# Reading a Nanobody Interface, Mutation by Mutation

The target is an SOS response-associated peptidase family protein from Sphingomonadaceae, possibly shown as a single domain. The binder is a nanobody, a small antibody domain that makes contact mainly through three loops: CDR1, CDR2 and CDR3.

Target sequence: KPLYNLRSEGRRFGNSASGGRCLIPVDGFYEFTAPEPGQKRKTKWIFTPAADGALAGDYLCIAGVWRTHESVGEAFTMLTGTPGPDVAPYHSRQVVLLSRAHWADWIAGVVPSADLIAPTPAGSLVAARA

Starting nanobody sequence: QVQLQESGGGLVQAGGSLRLSCAASGNISSIYVMGWYRQAPGKEREFVAAINRYGIAKYADSVKGRFTISRDNAKNTVYLQMNSLKPEDTAVYYCASNPGLYWGQGTQVTVSS

A model of the two together, with the target as the first chain:
């Protein structure tokens, strides 16, 4: 399914018969910075969990929402928000990442989304050139 | 591997100034961005300022206009000039570099009222 991003600020996200919250497991996520001098393409960076940070583990989970549509079936969207300290030097937006402690509360849909969505703490993510 | 060494912390009266330094060694050719973070007791480590290898700087809103980050490429060192210091700036200041997410050991800044 095509992926797109949805800004999370000022919105509420819940579960319903035709859509709801989901978790999108990934090994890492990409960000791009302006081309370096002498380069035409943007520089690509991968962000992965830091071993001793708040998101430590084998993979990350991006907060998402899904809906059913009669013509295309199920589709989902990744939420974005204010970047945490590790991403802020690279980009002005960040995919919303949820720690393992919050995965069940997110999926269940009973804890308000605003109480679970927050910038990731400093030291959570490691950047590398991709 | 990258090693980072901070210096320049200390005790200063409110309204005063300090200049922090962070010298990088090791695989310095891999460094894209260096920056400063701070952590007050009982609080999360927060972003202060960063500068990339091309001299482009970013600042947290709480320090804009008071702090200036700069770099000396010949010395592989970044500086944080902190002016108009407030008691709220009291924290351990950490230098960090990316990619790789390397941290220095931190230097204490204490601003007395």
């Amino acid at each position: 399914k095509p992926l797109y991003n949805l800004r999370s600020e000022g919105r509420r996200f819940g579960n319903s018969a035709s859509g709801g919250r989901c978790l999108i497991p990934v090994d890492g996520f990409y960000e791009f910075t302006a081309p370096e001098p002498g380069q035409k393409r943007k520089t690509k960076w991968i962000f992965t969990p830091a071993a001793d940070g708040a998101l430590a583990g084998d993979y990350l989970c991006i907060a998402g929402v899904w809906r059913t549509h009669e013509s295309v079936g199920e589709a989902f969207t990744m939420l974005t928000g204010t970047p945490g300290p590790d991403v802020a030097p690279y980009h002005s937006r960040q995919v919303v990442l949820l720690s393992r402690a919050h995965w069940a509360d997110w999926i269940a849909g009973v804890v308000p989304s605003a109480d679970l969505i927050a910038p990731t703490p400093a030291g959570s993510l490691v950047a590398a050139r991709a | 591997q990258v090693q980072l060494q901070e210096s320049g912390g200390g005790l200063v009266q409110a309204g005063g100034s300090l200049r922090l330094s962070c010298a990088a060694s090791g695989n310095i050719s891999s460094i894209y961005v260096m920056g400063w973070y701070r952590q007050a007791p009982g609080k999360e480590r927060e972003f202060v300022a960063a500068i990339n290898r091309y001299g482009i700087a970013k600042y947290a809103d709480s320090v804009k206009g008071r702090f200036t980050i700069s770099r000396d490429n010949a010395k592989n060192t970044v500086y944080l000039q902190m002016n108009s210091l407030k008691p709220e700036d009291t924290a351990v200041y950490y230098c960090a570099s990316n990619p790789g997410l390397y941290w220095g050991q931190g230097t204490q800044v204490t601003v007395s009222s």

Residues are numbered sequentially along each chain shown, not by an antibody scheme. Nothing here has been tested at the bench: the structures and every effect on binding come from a model.

The target's site mixes greasy and polar surface. Trp45 and Tyr90 offer aromatic faces, Pro85, Ala88 and Pro89 form a mostly nonpolar ridge, and the strand from Leu125 to Arg129 runs alongside. Glu36 and Arg129 bring opposite charges.

Each mutant below starts from the reference, meaning the best design so far. Try to answer each question before reading on.

## S30A, Y54D and K58I

This mutant changes one CDR1 residue and two in CDR2. In the starting nanobody, Ser30 has no steady target contact. Tyr54 hydrogen-bonds to the target's Glu36 and rests against Glu36 and Pro37. Lys58 reaches the backbone of Ala88 and Pro89 and lies along Pro89. How is binding affected by the three mutations together?

Prediction: Positively; binding improves, and all three mutations enter the reference. Ile58 now covers the target's Ala88 and Pro89, while the backbone of Ala30 hydrogen-bonds to Arg129. Asp54 has no steady contact, but the unchanged Asn52 gains a side-chain hydrogen bond to the backbone of Pro89. A nonpolar Ile58 plausibly suits the nonpolar ridge, though the three effects can't be separated.

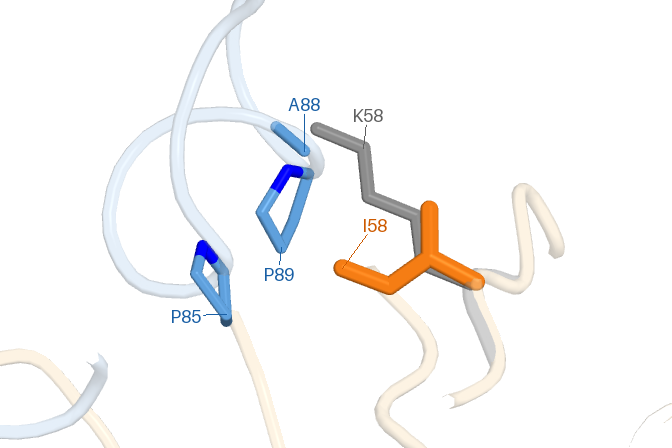
K58I beside the target's Pro85, Ala88 and Pro89, with the old side chain in gray, the new one in orange and the target's residues in blue. Only one of the repeated predictions is pictured each time, with dashes for its possible hydrogen bonds; the text follows the consensus of the predictions, so the two can differ.

## S29K, Y32D and I58T

In the reference, the binder's Ser29 only grazes the target's Arg129. Tyr32, also in CDR1, sits against Thr33, Trp45 and Tyr90, and Ile58 covers Ala88 and Pro89. True or false: the S29K, Y32D, I58T mutant binds the target less tightly than the reference does?

Prediction: True, it binds far less tightly, so the reference stands. The model finds no placement it trusts, so no new contacts can be read. One likely factor is Asp32, which puts a small charged group where an aromatic ring met Trp45 and Tyr90, but three mutations share the result.

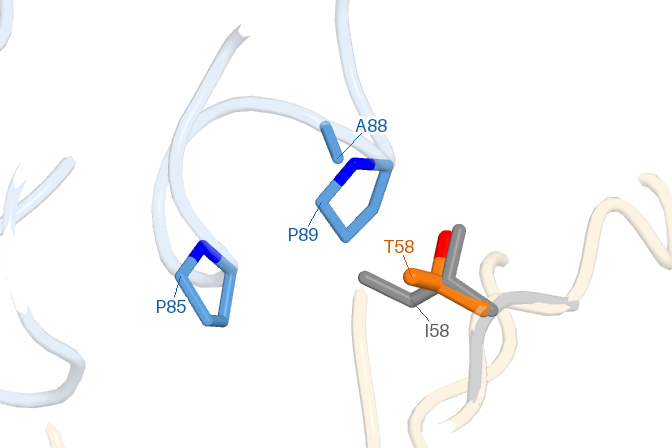
I58T beside the target's Pro85, Ala88 and Pro89.

## S29R and Y32A

Both mutations are in CDR1. Ser29 again starts with only a glancing contact to the target's Arg129, and Tyr32 with its packing on Thr33, Trp45 and Tyr90. Is the pair harmful or helpful to the complex with the target?

Prediction: Harmful, and by a wide margin; neither mutation is kept. Again there is no reliable pose to inspect. Ala32 is too small to replace the tyrosine's broad ring, and Arg29 brings positive charge toward the target's own arginine. Either could contribute.

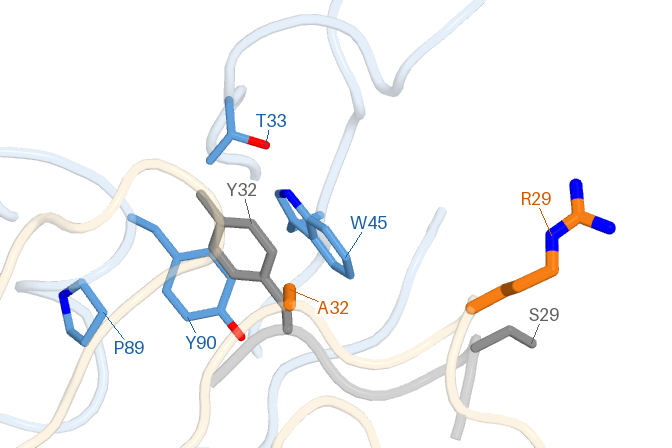
Y32A and S29R beside the target's Thr33, Trp45, Pro89 and Tyr90.

## P99R

Pro99 lies in CDR3, where it nestles against the target's Trp45, Ala127 and Ala128. This mutant replaces it with arginine and changes nothing else. Is binding to the target preserved?

Prediction: No, it's greatly reduced, and Pro99 stays. The model cannot place the mutant with confidence. A long, charged side chain is probably a poor match for this largely nonpolar pocket of contacts.

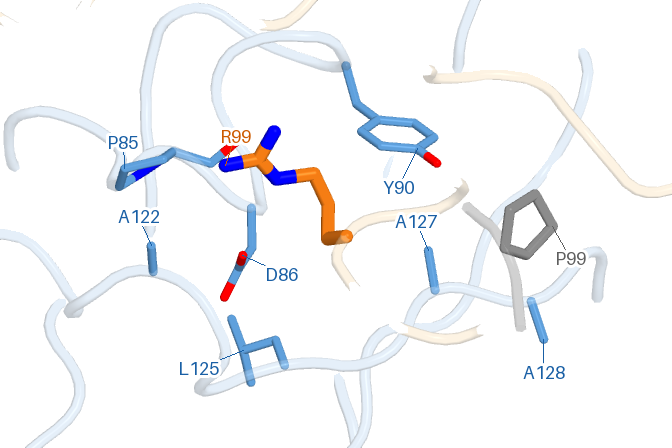
P99R beside the target's Pro85, Asp86, Tyr90, Ala122, Leu125, Ala127 and Ala128.

## N52L

Asn52, in CDR2, uses its side chain to hydrogen-bond to the backbone of the target's Pro89. Leucine is similar in size but nonpolar. How is binding affected by N52L?

Prediction: Negatively, and strongly; the reference keeps Asn52. No dependable pose emerges. Leucine's side chain cannot form a hydrogen bond, so losing that link to Pro89 is the likely cost.

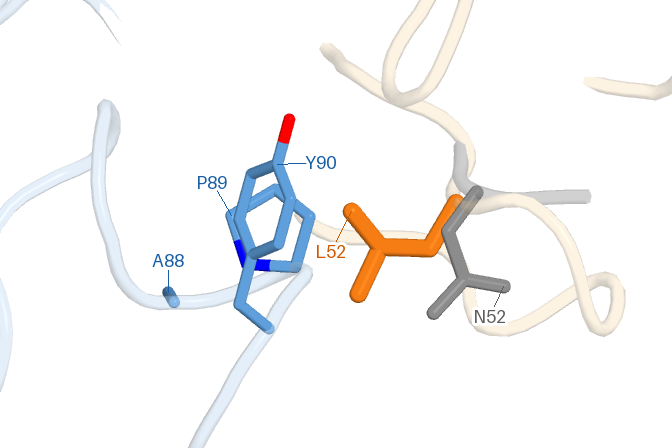
N52L beside the target's Ala88, Pro89 and Tyr90.

## Y32I

Here Tyr32 changes alone. Its ring rests on the target's Thr33, Trp45 and Tyr90, and isoleucine would keep a bulky nonpolar group there without the ring. True or false: the Y32I mutant binds less tightly than the reference does?

Prediction: True, much less tightly, and the mutation is dropped. The model offers no pose worth interpreting. Since isoleucine is nonpolar too, the result suggests that grease alone is not enough here and that the aromatic ring matters.

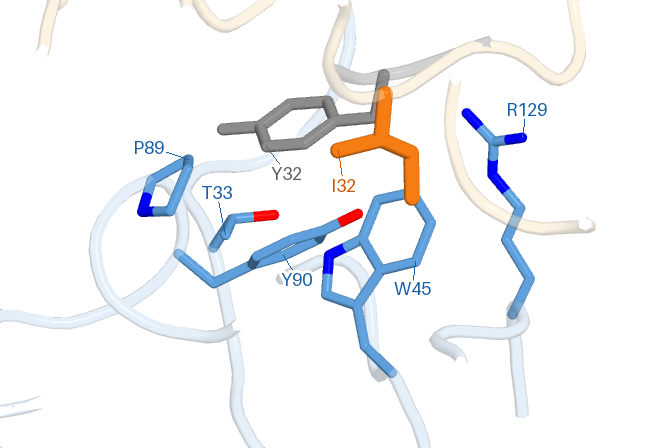
Y32I beside the target's Thr33, Trp45, Pro89, Tyr90 and Arg129.

## Y32W and P99L

This mutant swaps one aromatic residue for another at position 32, next to the target's Thr33, Trp45 and Tyr90. It also turns Pro99, which touches Trp45, Ala127 and Ala128, into leucine. Is the pair harmful or helpful to the complex?

Prediction: Harmful, though not drastically; the reference is unchanged. Trp32 keeps all of the tyrosine's contacts and adds a side-chain hydrogen bond to the backbone of Pro89. Leu99 moves to Phe47, Asp86, Tyr90, Leu125 and Val126, giving up Trp45 and both alanines. The contact picture looks rich, so it does not explain the loss.

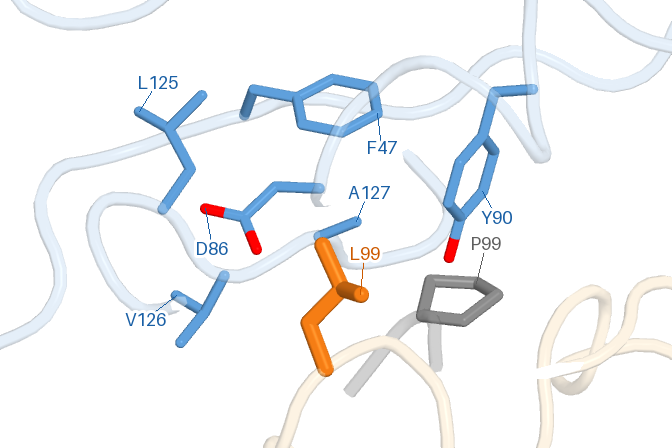
P99L beside the target's Phe47, Asp86, Tyr90, Leu125, Val126 and Ala127.

## Y32F and R53Y

Y32F removes only the hydroxyl from the ring that faces the target's Thr33, Trp45 and Tyr90. R53Y, in CDR2, replaces an arginine that forms a salt bridge with Glu36 but also sits close to the like-charged Arg129. Is binding to the target preserved?

Prediction: Yes, essentially preserved, but with no gain the mutations are not carried forward. Phe32 keeps the same three partners, while Tyr53 has no steady contact. The ring seems to matter more than its hydroxyl, and losing Arg53 removes both an attraction and a repulsion, which may roughly cancel.

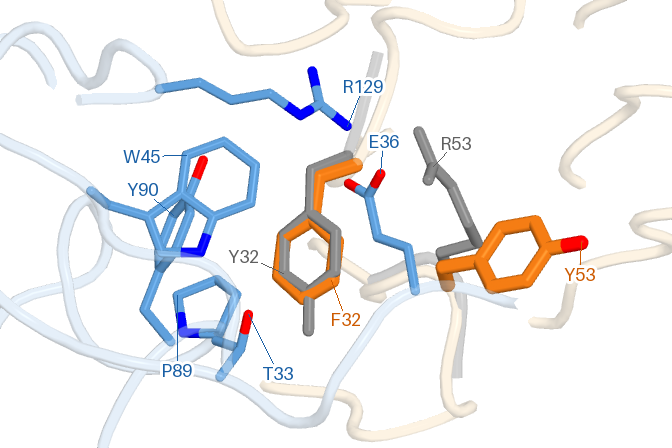
Y32F and R53Y beside the target's Thr33, Glu36, Trp45, Pro89, Tyr90 and Arg129.

## G100A

Gly100, in CDR3, only skims the target's Ala127. The mutation adds a single methyl group. How is binding affected by G100A?

Prediction: Positively; binding improves, and Ala100 joins the reference. The new side chain lightly touches Gly123, Leu125 and Val126. Nearby, Asn98 gains hydrogen bonds to Tyr90 and to the backbone of Ala127, although Pro99 loses Trp45. Alanine is also less flexible than glycine, which may help the loop hold its shape.

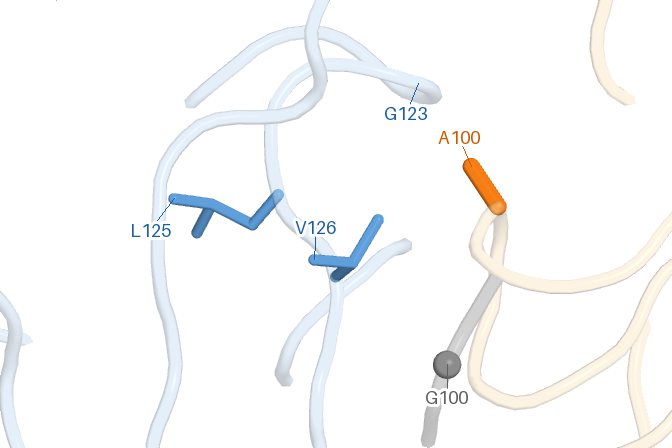
G100A beside the target's Gly123, Leu125 and Val126.

## S29T, V33S and R53P

In the updated reference, the backbone of Ser29 hydrogen-bonds to the target's Arg129. Val33 packs against Pro89 and Tyr90, and Arg53 has its salt bridge with Glu36. True or false: the S29T, V33S, R53P mutant binds less tightly than the reference does?

Prediction: True, far less tightly, and all three are discarded. Thr29 keeps the backbone bond and Ser33 still meets Pro89 and Tyr90, but Pro53 makes no steady contact. Asn98 also gives up its bonds to the backbone of Ala127. Serine is smaller and more polar than valine, a plausible weakness beside Pro89, but no single mutation can be blamed.

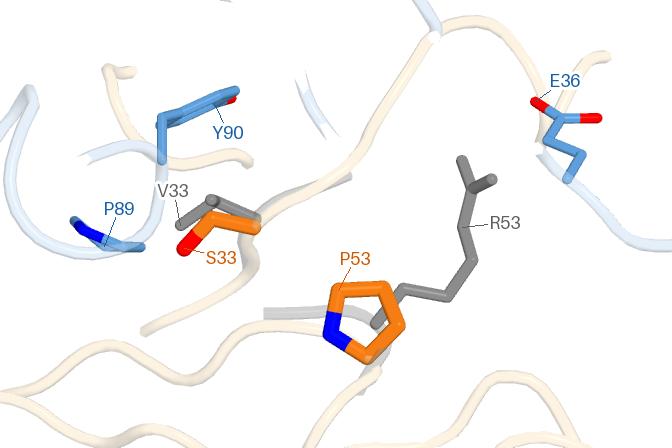
V33S and R53P beside the target's Glu36, Pro89 and Tyr90.

## I56S, P99R and A100G

Ile56, in CDR2, has no steady target contact. Pro99 now leans on the target's Asp86 and Val126, and Ala100 brushes Gly123, Leu125 and Val126. Is this combination harmful or helpful to the complex?

Prediction: Harmful, severely so; the reference remains as it is. No credible pose comes back. Arg99 is a reasonable suspect, since the same mutation is just as damaging alone in the earlier reference, even with the target's acidic Asp86 now nearby.

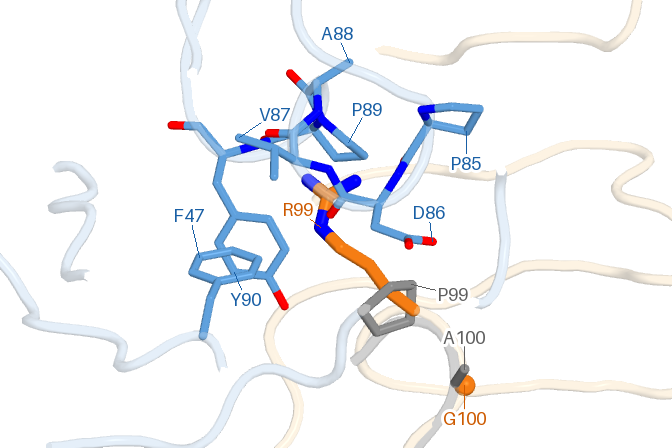
P99R and A100G beside the target's Phe47, Pro85, Asp86, Val87, Ala88, Pro89 and Tyr90.

## A57T and L101W

Ala57, in CDR2, has no steady contact with the target. Leu101, in CDR3, packs against Val126. The mutant gives the first a hydroxyl and the second a large aromatic ring. Is binding to the target preserved?

Prediction: Preserved and improved, so both mutations enter the reference. Trp101 covers Gly123 and Val126, and its side chain hydrogen-bonds to the backbone of Leu125. Thr57 still has no steady contact. The whole pose shifts: Ala30 takes over from Ser29 in bonding to Arg129, and Pro99 returns to Trp45 and Ala127. Trp101's larger surface and added polar link are a likely source of the gain, though A57T is not tested separately.

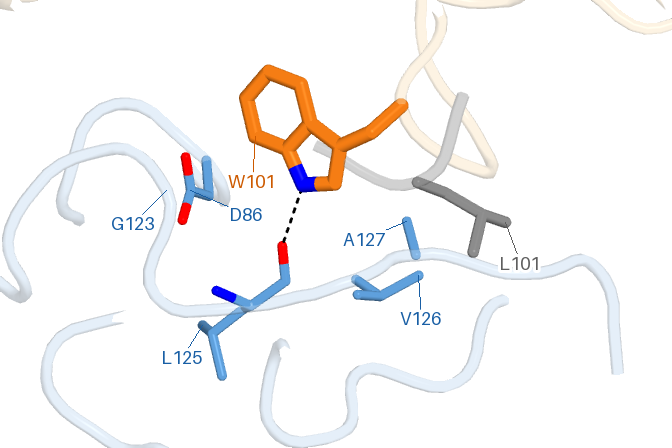
L101W beside the target's Asp86, Gly123, Leu125, Val126 and Ala127.

## P99N

Pro99 now sits against the target's Trp45 and Ala127. Asparagine is compact like proline, but polar. How is binding affected by this single mutation?

Prediction: Negatively, to a clear but not extreme degree; Pro99 is retained. Asn99 turns to Asp86, touching it and hydrogen-bonding to its backbone. The pose shifts, Trp101 loses its bond to Leu125, and Ala100 loses its backbone pairing with Ala127. One new polar contact probably does not repay those losses.

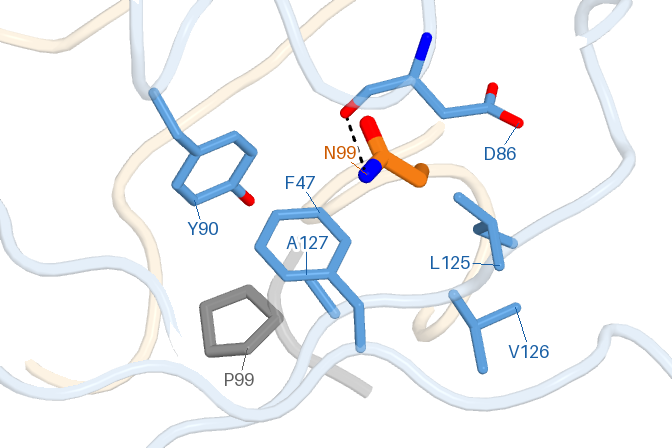
P99N beside the target's Phe47, Asp86, Tyr90, Leu125, Val126 and Ala127.

## Y32L and W101H

Both mutations replace large aromatic residues. Tyr32 meets the target's Thr33, Trp45 and Tyr90, while Trp101 meets Gly123 and Val126 and bonds to the backbone of Leu125. True or false: the double mutant binds less tightly than the reference does?

Prediction: True, and by a large margin; both aromatics stay. The model gives no pose firm enough to describe. Leu32 has no ring and His101 a smaller, more polar one, so either position could lose packing.

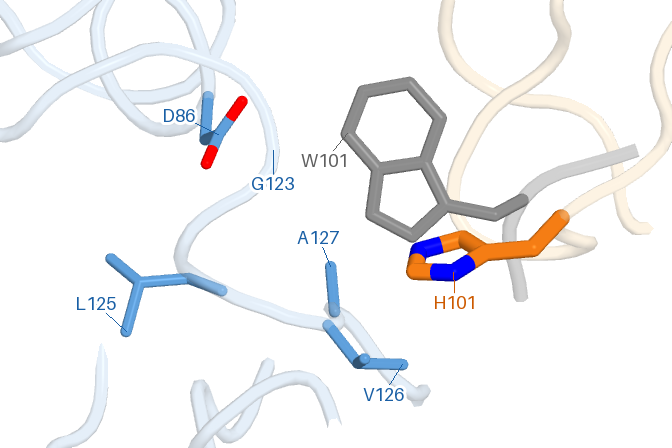
W101H beside the target's Asp86, Gly123, Leu125, Val126 and Ala127.

## A50V, D54T and I58V

All three mutations fall in CDR2. Ala50 lightly touches the target's Pro89, Asp54 skims Ala34, and Ile58 covers Ala88 and Pro89. Is this trio harmful or helpful to the complex?

Prediction: Harmful, and strongly; the reference is kept. Yet Val50 now packs against Pro89, and Val58 holds on to both of isoleucine's partners. Only Thr54 ends up without steady contact. These contacts do not account for so large a drop.

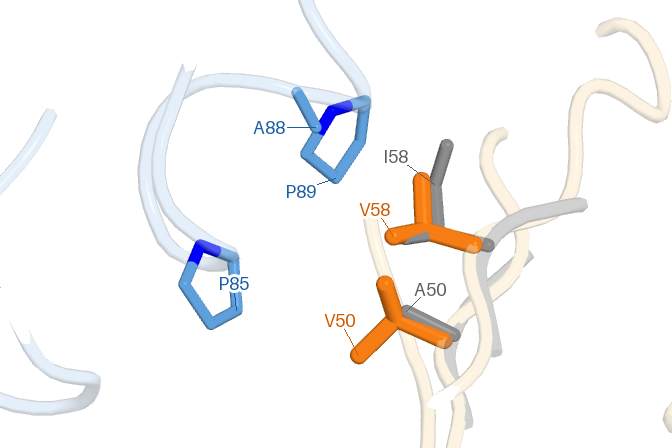
I58V and A50V beside the target's Pro85, Ala88 and Pro89.

## A30D

The backbone of Ala30, in CDR1, hydrogen-bonds to the target's Arg129. Aspartate would place a negative charge near that positive residue. Is binding to the target preserved in the A30D mutant?

Prediction: No, it's sharply reduced, and Ala30 stays. Asp30 merely grazes Arg129, and the backbone hydrogen bond is gone. Opposite charges alone evidently do not rescue the contact; the lost bond may be part of the cost.

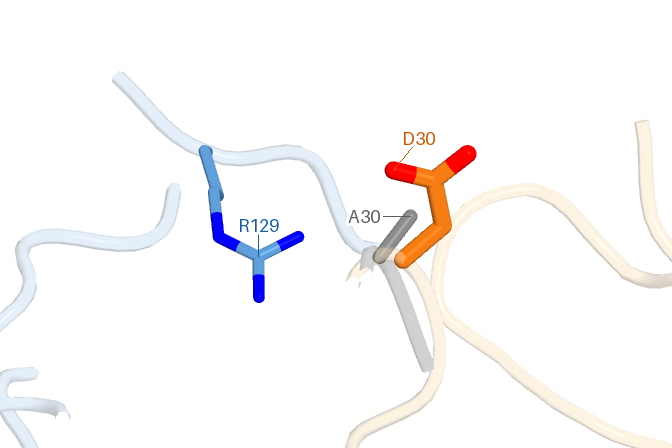
A30D beside the target's Arg129.

## I28T, A30S and P99R

Ile28, in CDR1, makes no steady target contact. Ala30 supplies the backbone bond to Arg129, and Pro99 rests on Trp45 and Ala127. How is binding affected when all three change?

Prediction: Negatively, and heavily; none of the three is adopted. Once more the pose is too uncertain to read. Arg99 brings charge to a mostly nonpolar spot, as in the other mutants that carry it, but the shares of I28T and A30S remain unknown.

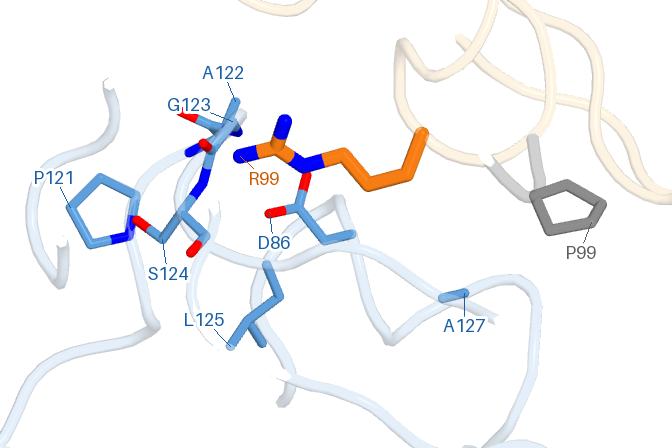
P99R beside the target's Asp86, Pro121, Ala122, Gly123, Ser124, Leu125 and Ala127.

## R53Y and D54R

Arg53 pairs with the target's Glu36 while lying near Arg129, and its neighbor Asp54 lightly touches Ala34. The mutant removes one positive charge and places another next door. True or false: it binds less tightly than the reference does?

Prediction: True, far less tightly, so the reference holds. There is no trustworthy pose. R53Y is tolerated alongside Y32F in an earlier reference, which hints that the charge reversal at position 54 may be the larger problem, but D54R is never tried alone.

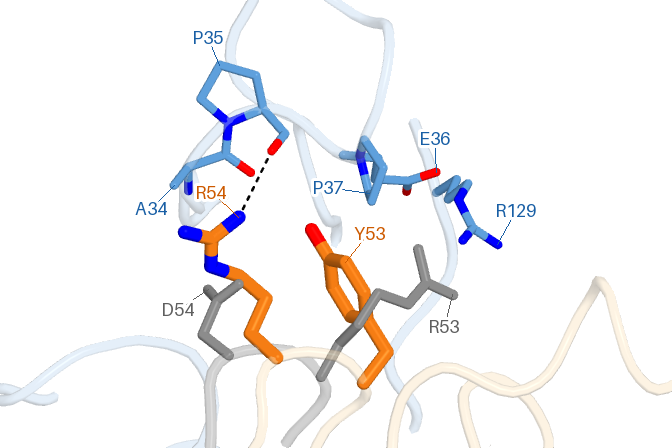
R53Y and D54R beside the target's Ala34, Pro35, Glu36, Pro37 and Arg129.

## The final design

The overall best is the reference after A57T and L101W. It carries S30A, Y54D, K58I, G100A, A57T and L101W, and is predicted to bind far better than the starting nanobody. Confidence in its modelled interface is moderate.

Final nanobody sequence: QVQLQESGGGLVQAGGSLRLSCAASGNISAIYVMGWYRQAPGKEREFVAAINRDGITIYADSVKGRFTISRDNAKNTVYLQMNSLKPEDTAVYYCASNPAWYWGQGTQVTVSS

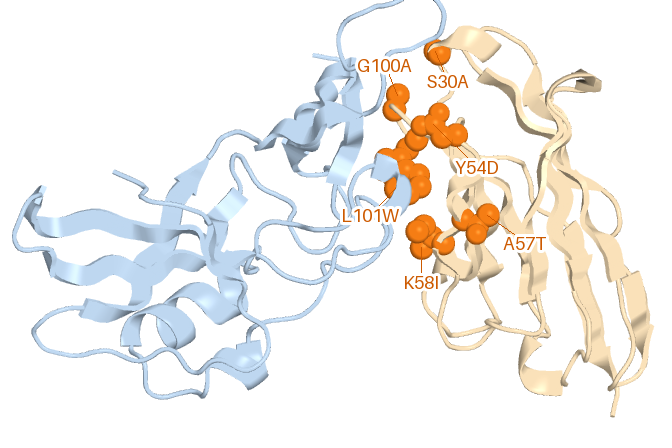
The whole final complex, with the target in pale blue, the binder in pale orange and the side chains that differ from the start as orange spheres.

## What this target wants from a binder

The predictions favor an aromatic residue at binder position 32, facing the target's Thr33, Trp45 and Tyr90. Tyrosine serves, and phenylalanine appears to. Isoleucine fails alone, and alanine, aspartate and leucine fail in combinations. Tryptophan is unresolved, having been tried only with P99L.

At position 99 they favor proline. Arginine and asparagine each hurt alone, arginine far more, and leucine fares poorly alongside Y32W. Position 52 should keep asparagine's side-chain hydrogen bond to Pro89. At position 58, isoleucine suits the ridge of Ala88 and Pro89, although every mutation there arrives with others.

Beside the target's Gly123 to Val126, alanine at position 100 helps by itself, and tryptophan at 101 looks valuable, with A57T sharing its credit. At position 30, a small residue whose backbone reaches Arg129 is preferred, and aspartate is best avoided.

Positions 53 and 54 call for caution. Arg53's salt bridge with Glu36 seems dispensable in one pairing, while D54R looks risky but unproven. More broadly, the predictions warn against charge on the nonpolar patches, and against trusting a longer list of contacts as proof of tighter binding.